Fitting an antibody to a minor tail subunit

An aspartate stands out on the surface of this minor tail subunit, its negative charge leading into a stretch of threonine, glycine and alanine. Such small side chains leave much of the backbone within reach of a binder, here an antibody Fv made of VH and VL chains.

The target sequence: MANLLYPKWKEALLQASANSSLTGTVKVALVDTGTYTYSASHEFLSSLSGVVGTAQTIGTKTYTNGVFDGADVTYTAVTGATVEALVFYIDTGTAGTSRLVAYIDTGVTNLPITPNGGDINLSFNVAGIFAL

The starting antibody: VH: QVQLVQSGAEVKKPGASVKVSCKASGYTFTTGLMSWVRQAPGQGLEWMGWISLKSRITSYNQKLQGRVTMTTDTSTSTAYMELRSLRSDDTAVYYCARMRNEDDPGYAYWGQGTLVTVSS VL: DIVMTQSPDSLAVSLGERATINCKSSQSLLFGYNKKNALTWYQQKPGQPPKLLIYWASTRASGVPDRFSGSGSGTDFTLTISSLQAEDVAVYYCQSLYGEDHTFGQGTKLEIK

Folding the sequences together gives this model.
């Protein structure tokens, strides 16, 4: 139970990798932690399992003082396992090159949540989603 | 019907740069990865890098020592690969290749190849 | 970086017989997301660009004859041509699409015995 940044993302940031910026498309996946276990060695979306529903793009992103924040996210007509965490990633259009950014299980309104076929609306902490 | 048509053969001196173009037709230029791959005479395929057509994020083969830049021009559906500080061992056929879509990884479409000869 | 190693470097097979080409990766190519392996196979004939044969380790690309099949998982993969035809003389390459580095194997030259 802890919000975590992926070390491989921080490594890419320190090298100013083109595949590290959060100014492009960032998506948020709903994750069943009964299936997926966070690992510090995970780097790309190809390592992620347990995705529930369809990952959504986070909009209205801000970066002030190293704090990442964005708009609430809505997932339509969700079914499947109970969702206990969110995984943020940089979307390149393929899972093998989409870099994992953050694993968030605290400070999100309505988590954990068991899908019932309706929409899931997630609100983030007013202080932001995570900080560097 | 997807086609990738590359620019013509080039002859260059060591130290120069080359920019090869790859024009796509028969497809929307907005999904998947475009890779550049080269093949020296009598040798195997060497991956040079890719550019995401959706996000413009790039990744390059480290062996190219930062000498390569890949870009796209959406208005003309054209991808470009520029290789700088050319050496004689950069003599090769250069291919562009693209994925069919995001869900089926694999470079389904290939350009005809562009011979770049680097000689003194 | 992922190293892709093919074996053999070359082989000769009689018309109508089975040809088998192996590809080993230095790490698993398995996507946890969909349980598929990001391994592709290409055919390249002299003077031509490569042609995609197989993606996701075992899915034949459109227009590829049924005699071509791919198998394997994790780090060990195989391309099989069940009944060799004269037009199958080519160099065959595997490629990883796992991670950022999309490296190729060194190639396997296939000839008619």
């Amino acid at each position: 139970m802890a919000n975590l940044l992926y070390p491989k993302w921080k490594e890419a940031l320190l090298q100013a990798s083109a595949n590290s910026s959060l100014t492009g498309t960032v998506k948020v996946a709903l994750v069943d932690t009964g299936t997926y276990t966070y690992s510090a060695s995970h780097e790309f979306l190809s390592s992620l399992s347990g995705v529930v529903g369809t990952a959504q793009t986070i909009g209205t992103k801000t970066y002030t003082n190293g704090v990442f924040d964005g708009a609430d996210v809505t997932y339509t007509a969700v079914t499947g396992a109970t969702v206990e965490a969110l995984v943020f990633y940089i979307d390149t259009g393929t899972a093998g090159t989409s870099r994992l950014v953050a694993y968030i299980d605290t400070g999100v309104t309505n988590l954990p949540i068991t899908p019932n076929g309706g929409d899931i609306n997630l609100s983030f902490n007013v202080a932001g989603i995570f900080a560097l | 019907q997807v086609q990738l048509v590359q620019s013509g053969a080039e002859v260059k001196k060591p130290g120069a740069s080359v920019k090869v173009s790859c024009k796509a037709s028969g497809y929307t230029f907005t999904t998947g990865l475009m890779s550049w791959v080269r093949q020296a005479p009598g040798q195997g395929l060497e991956w040079m890098g890719w550019i995401s057509l959706k996000s413009r994020i790039t990744s390059y083969n480290q062996k190219l020592q930062g000498r390569v830049t890949m870009t796209t021009d959406t208005s003309t559906s054209t991808a470009y690969m520029e290789l700088r500080s050319l050496r004689s061992d950069d003599t090769a056929v250069y291919y562009c290749a693209r994925m069919r879509n995001e869900d089926d990884p694999g470079y389904a479409y290939w350009g005809q190849g562009t011979l770049v000869t680097v000689s003194s | 970086d992922i190293v892709m190693t093919q074996s053999p470097d070359s082989l000769a097979v009689s018309l109508g017989e089975r040809a088998t080409i192996n590809c080993k990766s230095s790490q698993s190519l398995l996507f946890g997301y969909n349980k598929k392996n990001a391994l592709t196979w290409y055919q390249q004939k002299p003077g031509q660009p490569p042609k995609l044969l197989i993606y996701w380790a075992s899915t034949r690309a459109s227009g590829v004859p049924d005699r071509f099949s791919g198998s394997g998982s994790g780090t060990d993969f195989t391309l099989t041509i069940s009944s060799l035809q004269a037009e199958d003389v080519a160099v065959y390459y595997c490629q990883s699409l796992y991670g950022e580095d999309h490296t190729f194997g060194q190639g396997t030259k296939l000839e008619i015995k």

The structures, and every judgment of whether binding rose, fell or held, came from computation rather than measurement. Residues are numbered sequentially along each chain, and those without a VH or VL label belong to the target.

Round 1 combined VL Y33→D and VL G99→V, whose original residues made backbone hydrogen bonds with L48 and G96, respectively. The pair was predicted to diminish binding sharply. No reliable complex emerged. A charge beside the leucine or extra bulk beside the glycine could have been responsible.

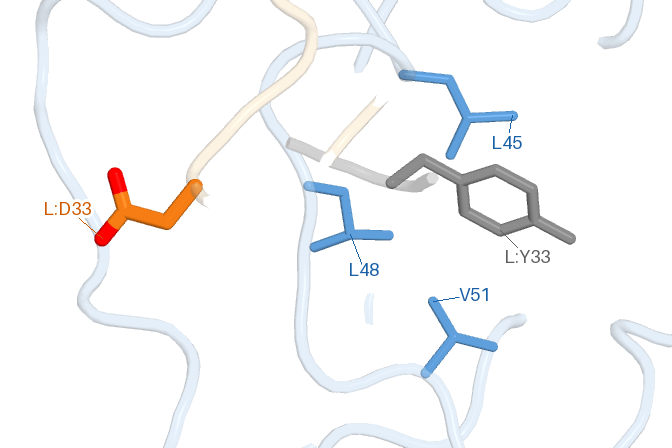
VL Y33→D laid onto the earlier pose near L45, L48 and V51, with the old side chain gray, the new one orange and target residues blue. Dashes in these pictures mark polar contacts in a single prediction; a bond that most other predictions lack is treated as absent in the text.

Round 2 returned to the start with VH W50→N and VH E102→L. The tryptophan had rested against T97 and the glutamate against G93. These replacements were expected to hurt badly. The antibody's placement became uncertain, perhaps because asparagine could not supply the broad surface of an indole ring.

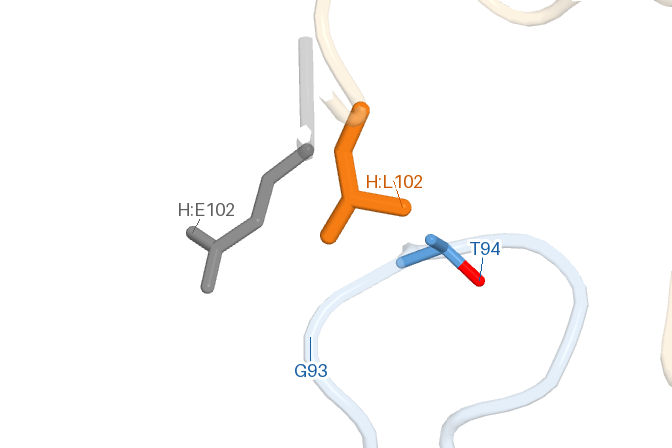
VH E102→L laid onto the earlier pose beside G93 and T94.

In round 3 came VH L33→Q and VH K54→N. The leucine had only grazed T92, T94 and T97, while the lysine formed a salt bridge with D91 but sat near the positive K27. Predicted binding got a boost, and this design became the current lead. The glutamine hydrogen-bonded to the T92 backbone and to T97, and the asparagine to D91, although VL lost its backbone bonds to L48 and G96. Neutral amides plausibly suited this polar patch, offering hydrogen bonds without repelling K27, but their contributions could not be separated.

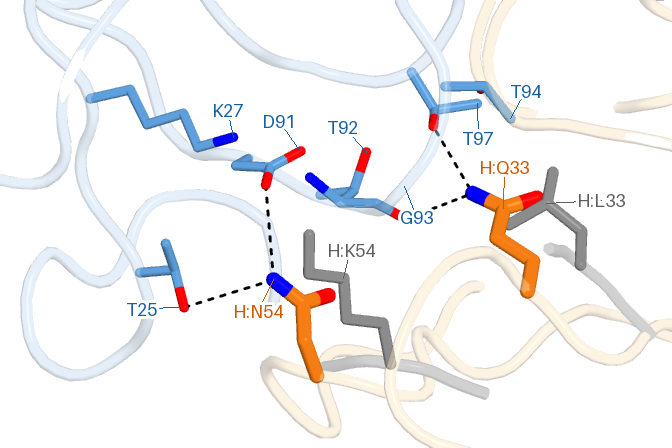
VH K54→N and VH L33→Q with T25, K27, D91, T92, G93, T94 and T97.

Round 4 tried VH Q33→E, at the new link to T92 and T97, with VL Y98→R, where the tyrosine had no consistent contact. Modelled binding was greatly diminished, and no dependable pose was found. Glutamate cannot donate a hydrogen bond to a backbone carbonyl as glutamine can, though the arginine may also have interfered.

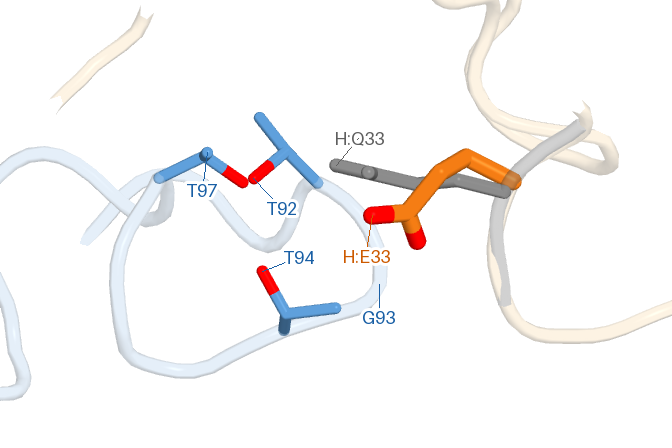
VH Q33→E laid onto the earlier pose among T92, G93, T94 and T97.

Round 5 made a single replacement, VH W50→L, removing a ring that lay against T92 and T97. This was expected to hurt a great deal, and the complex could not be modelled convincingly. Leucine kept the hydrophobic character, so the likely loss was tryptophan's size and flat shape, which asparagine had also lacked.

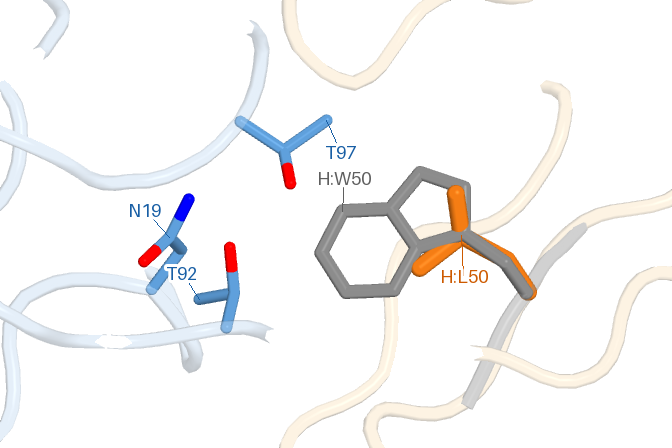
VH W50→L laid onto the earlier pose near N19, T92 and T97.

Round 6 paired VL G32→A with VL H102→F. The glycine had a backbone hydrogen bond with S46, and the histidine only brushed T97. Together they were expected to help, and both were carried into the current lead. Alanine kept the backbone bond and reached S47, while phenylalanine settled against T97. Elsewhere, VH S55 gained a bond to the T25 backbone. Modest additions of nonpolar surface probably tightened the fit, though either replacement might have done most of the work.

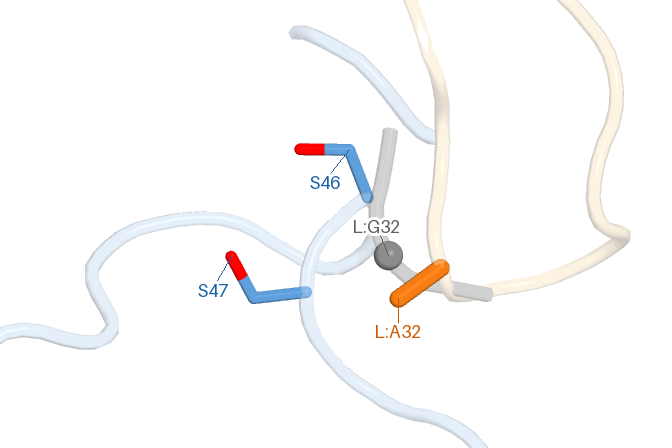
VL G32→A beside S46 and S47.

Round 7 introduced VL A32→L and VL Y33→F. Both old residues bonded to S46 through the backbone, with the alanine also touching S47 and the tyrosine lying against L45, S46 and A95. The prediction was for severely diminished binding. Yet the new residues kept all those contacts, which therefore did not explain the result.

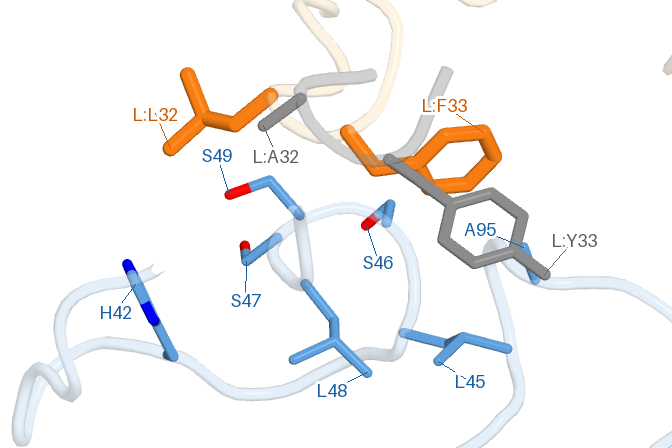
VL Y33→F and VL A32→L near H42, the L45 to S49 stretch and A95.

For round 8, the replacements were VH N54→T and VH E102→V. The asparagine had hydrogen bonds to T25 and D91. The glutamate touched G93 and, in the current lead, formed a salt bridge with K27 while lying near the like-charged D91. The combination was expected to hurt considerably, and it gave no trustworthy pose. Shorter, branched side chains may have fallen short of those polar partners.

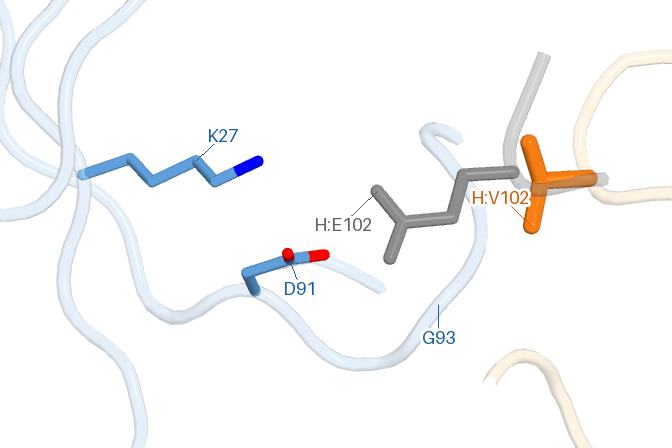
VH E102→V with K27, D91 and G93.

Round 9 took VL Y33→G and VL F102→L, removing one ring from L45, S46 and A95 and another from T97. A large drop in binding was predicted. The antibody had no well-defined position, possibly because too much contact surface disappeared at once.

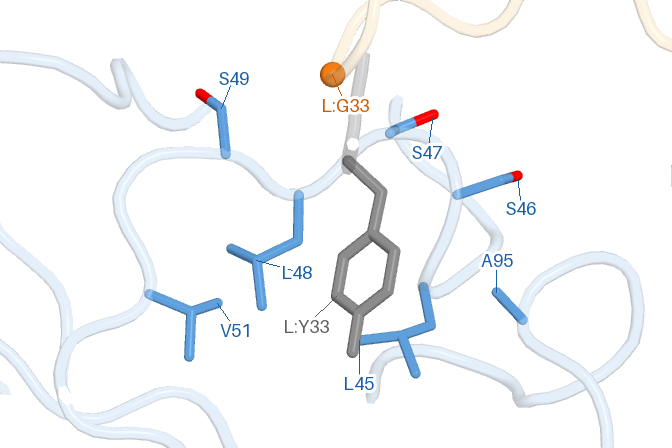
VL Y33→G near the L45 to S49 stretch, V51 and A95.

Round 10 joined VH Q33→T to VL F31→L. The glutamine had engaged T92, G93 and T97, and the phenylalanine had covered S46, A95 and G96. Computed binding diminished steeply, and the arrangement of the complex was unclear. Threonine may have lacked glutamine's reach, or leucine the flat face that suits such small target residues.

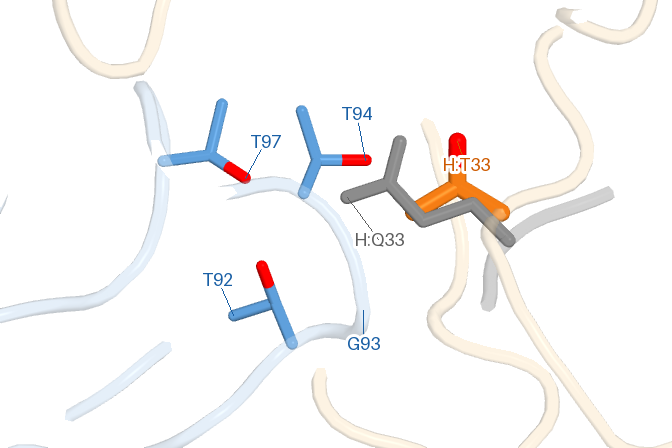
VH Q33→T among T92, G93, T94 and T97.

Round 11 tested VL F102→Y alone, adding a hydroxyl to the ring that touched T97. It was expected to hurt. Tyrosine retained that contact and gained a hydrogen bond to T94, but VH Q33 lost touch with G93. The hydroxyl may have disturbed its neighbors, or cost more to strip of water than the bond repaid.

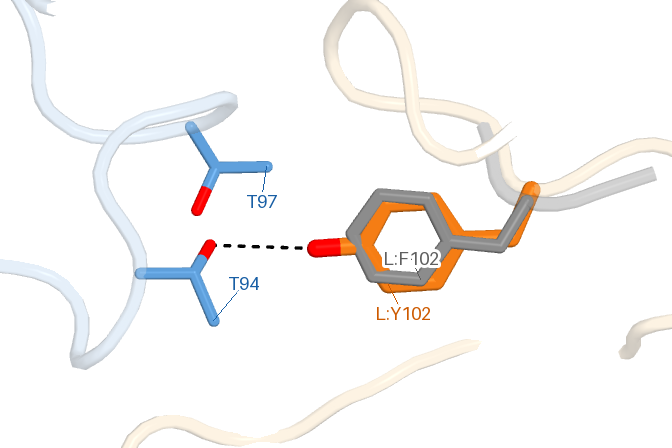
VL F102→Y beside T94 and T97.

Round 12 brought VH Q33→H and VL Y33→I, replacing the glutamine at T92, G93 and T97 and the tyrosine at L45, S46 and A95. These were predicted to diminish binding substantially. Histidine still bonded to T97 but not to the T92 backbone, and isoleucine traded A95 for L48. VH W50 also lost T92, and VH N54 and VH S55 lost T25, suggesting that the VH side had loosened.

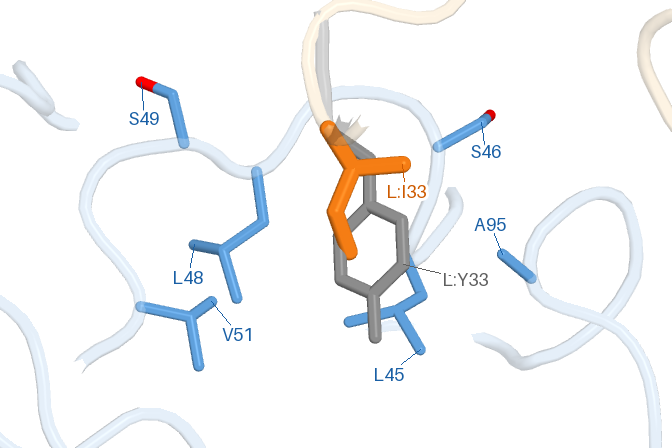
VL Y33→I with L45, S46, L48, S49, V51 and A95.

In round 13, VH Q33→I accompanied VL F31→Y, again altering the hydrogen bonds to T92 and T97 and the ring over S46, A95 and G96. The pair was expected to hurt heavily, and no credible pose resulted. Isoleucine's side chain cannot hydrogen-bond, a possible cause, but the added hydroxyl could not be ruled out.

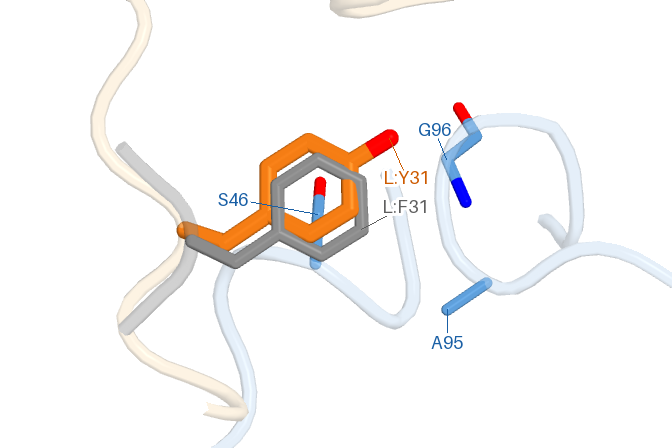
VL F31→Y near S46, A95 and G96.

Round 14 made VH Y107→F, at a position in the third VH binding loop with no lasting target contact. This was predicted to boost binding, and it joined the current lead. Phenylalanine also stayed clear of the target, so contacts offered no explanation. An indirect effect on the loop's shape was possible.

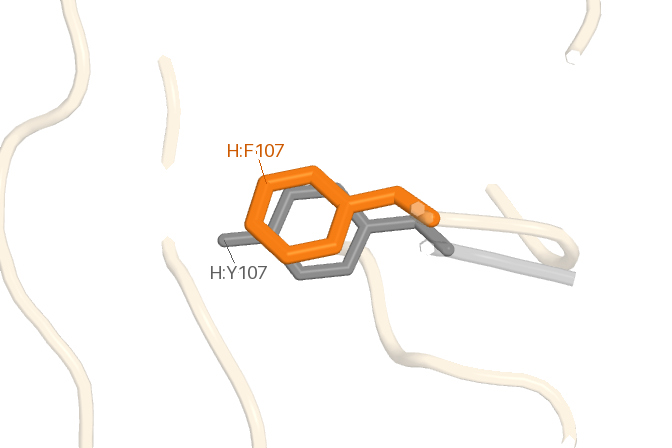
VH Y107→F, with no target residue close enough to draw.

Round 15 combined VH R100→K and VL N37→D, where neither original residue regularly touched the target. The replacements were expected to hurt and were not kept. The new residues made no consistent contact either, although VL E100 now sat near the like-charged E43, a possible but uncertain cause.

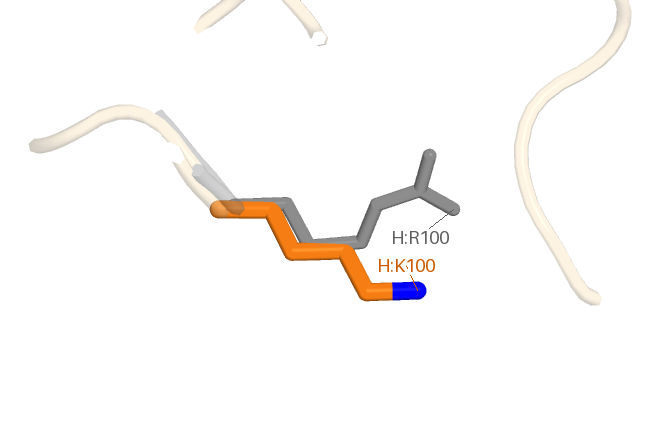
VH R100→K, with no target residue close enough to draw.

The best design overall was the one from round 14, carrying VH L33→Q, K54→N and Y107→F with VL G32→A and H102→F. Its interface was modelled with confidence, and it was predicted to bind far better than the start.

The final sequence: VH: QVQLVQSGAEVKKPGASVKVSCKASGYTFTTGQMSWVRQAPGQGLEWMGWISLNSRITSYNQKLQGRVTMTTDTSTSTAYMELRSLRSDDTAVYYCARMRNEDDPGFAYWGQGTLVTVSS VL: DIVMTQSPDSLAVSLGERATINCKSSQSLLFAYNKKNALTWYQQKPGQPPKLLIYWASTRASGVPDRFSGSGSGTDFTLTISSLQAEDVAVYYCQSLYGEDFTFGQGTKLEIK

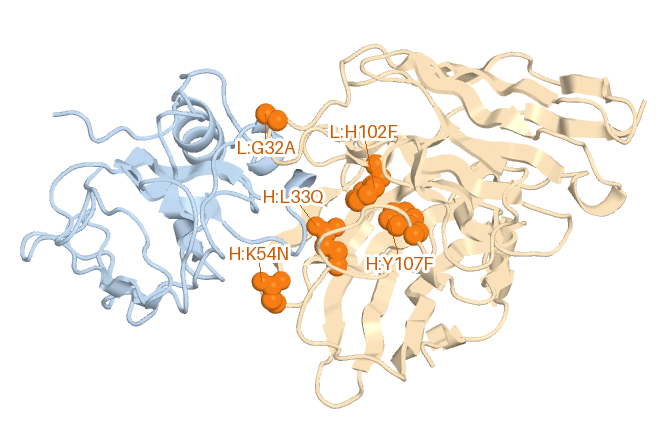
The final complex, with the target pale blue, the antibody pale orange and side chains that differ from the start as orange spheres.

The predictions favored neutral hydrogen bonding and broad rings around the target's D91 to T97 stretch. That meant glutamine at VH 33 for T92 and T97, asparagine at VH 54 for T25 and D91, and tryptophan at VH 50 against T92 and T97. Beside the L45 to S47 stretch, they favored a small alanine at VL 32 between VL F31 and VL Y33, with backbone bonds to S46. Phenylalanine was preferred to tyrosine at both VL 102 and VH 107. VH S52, I57 and M99 and the salt bridge from VL E100 to R99 also carried the modelled interface, but were never varied.

The clearest things to avoid were shrinking VH W50 and adding a hydroxyl at VL 102. Every replacement of VH Q33, VH E102, VL F31 or VL Y33 also accompanied a large predicted loss, though always alongside another change, so the case for keeping each rested on less direct evidence.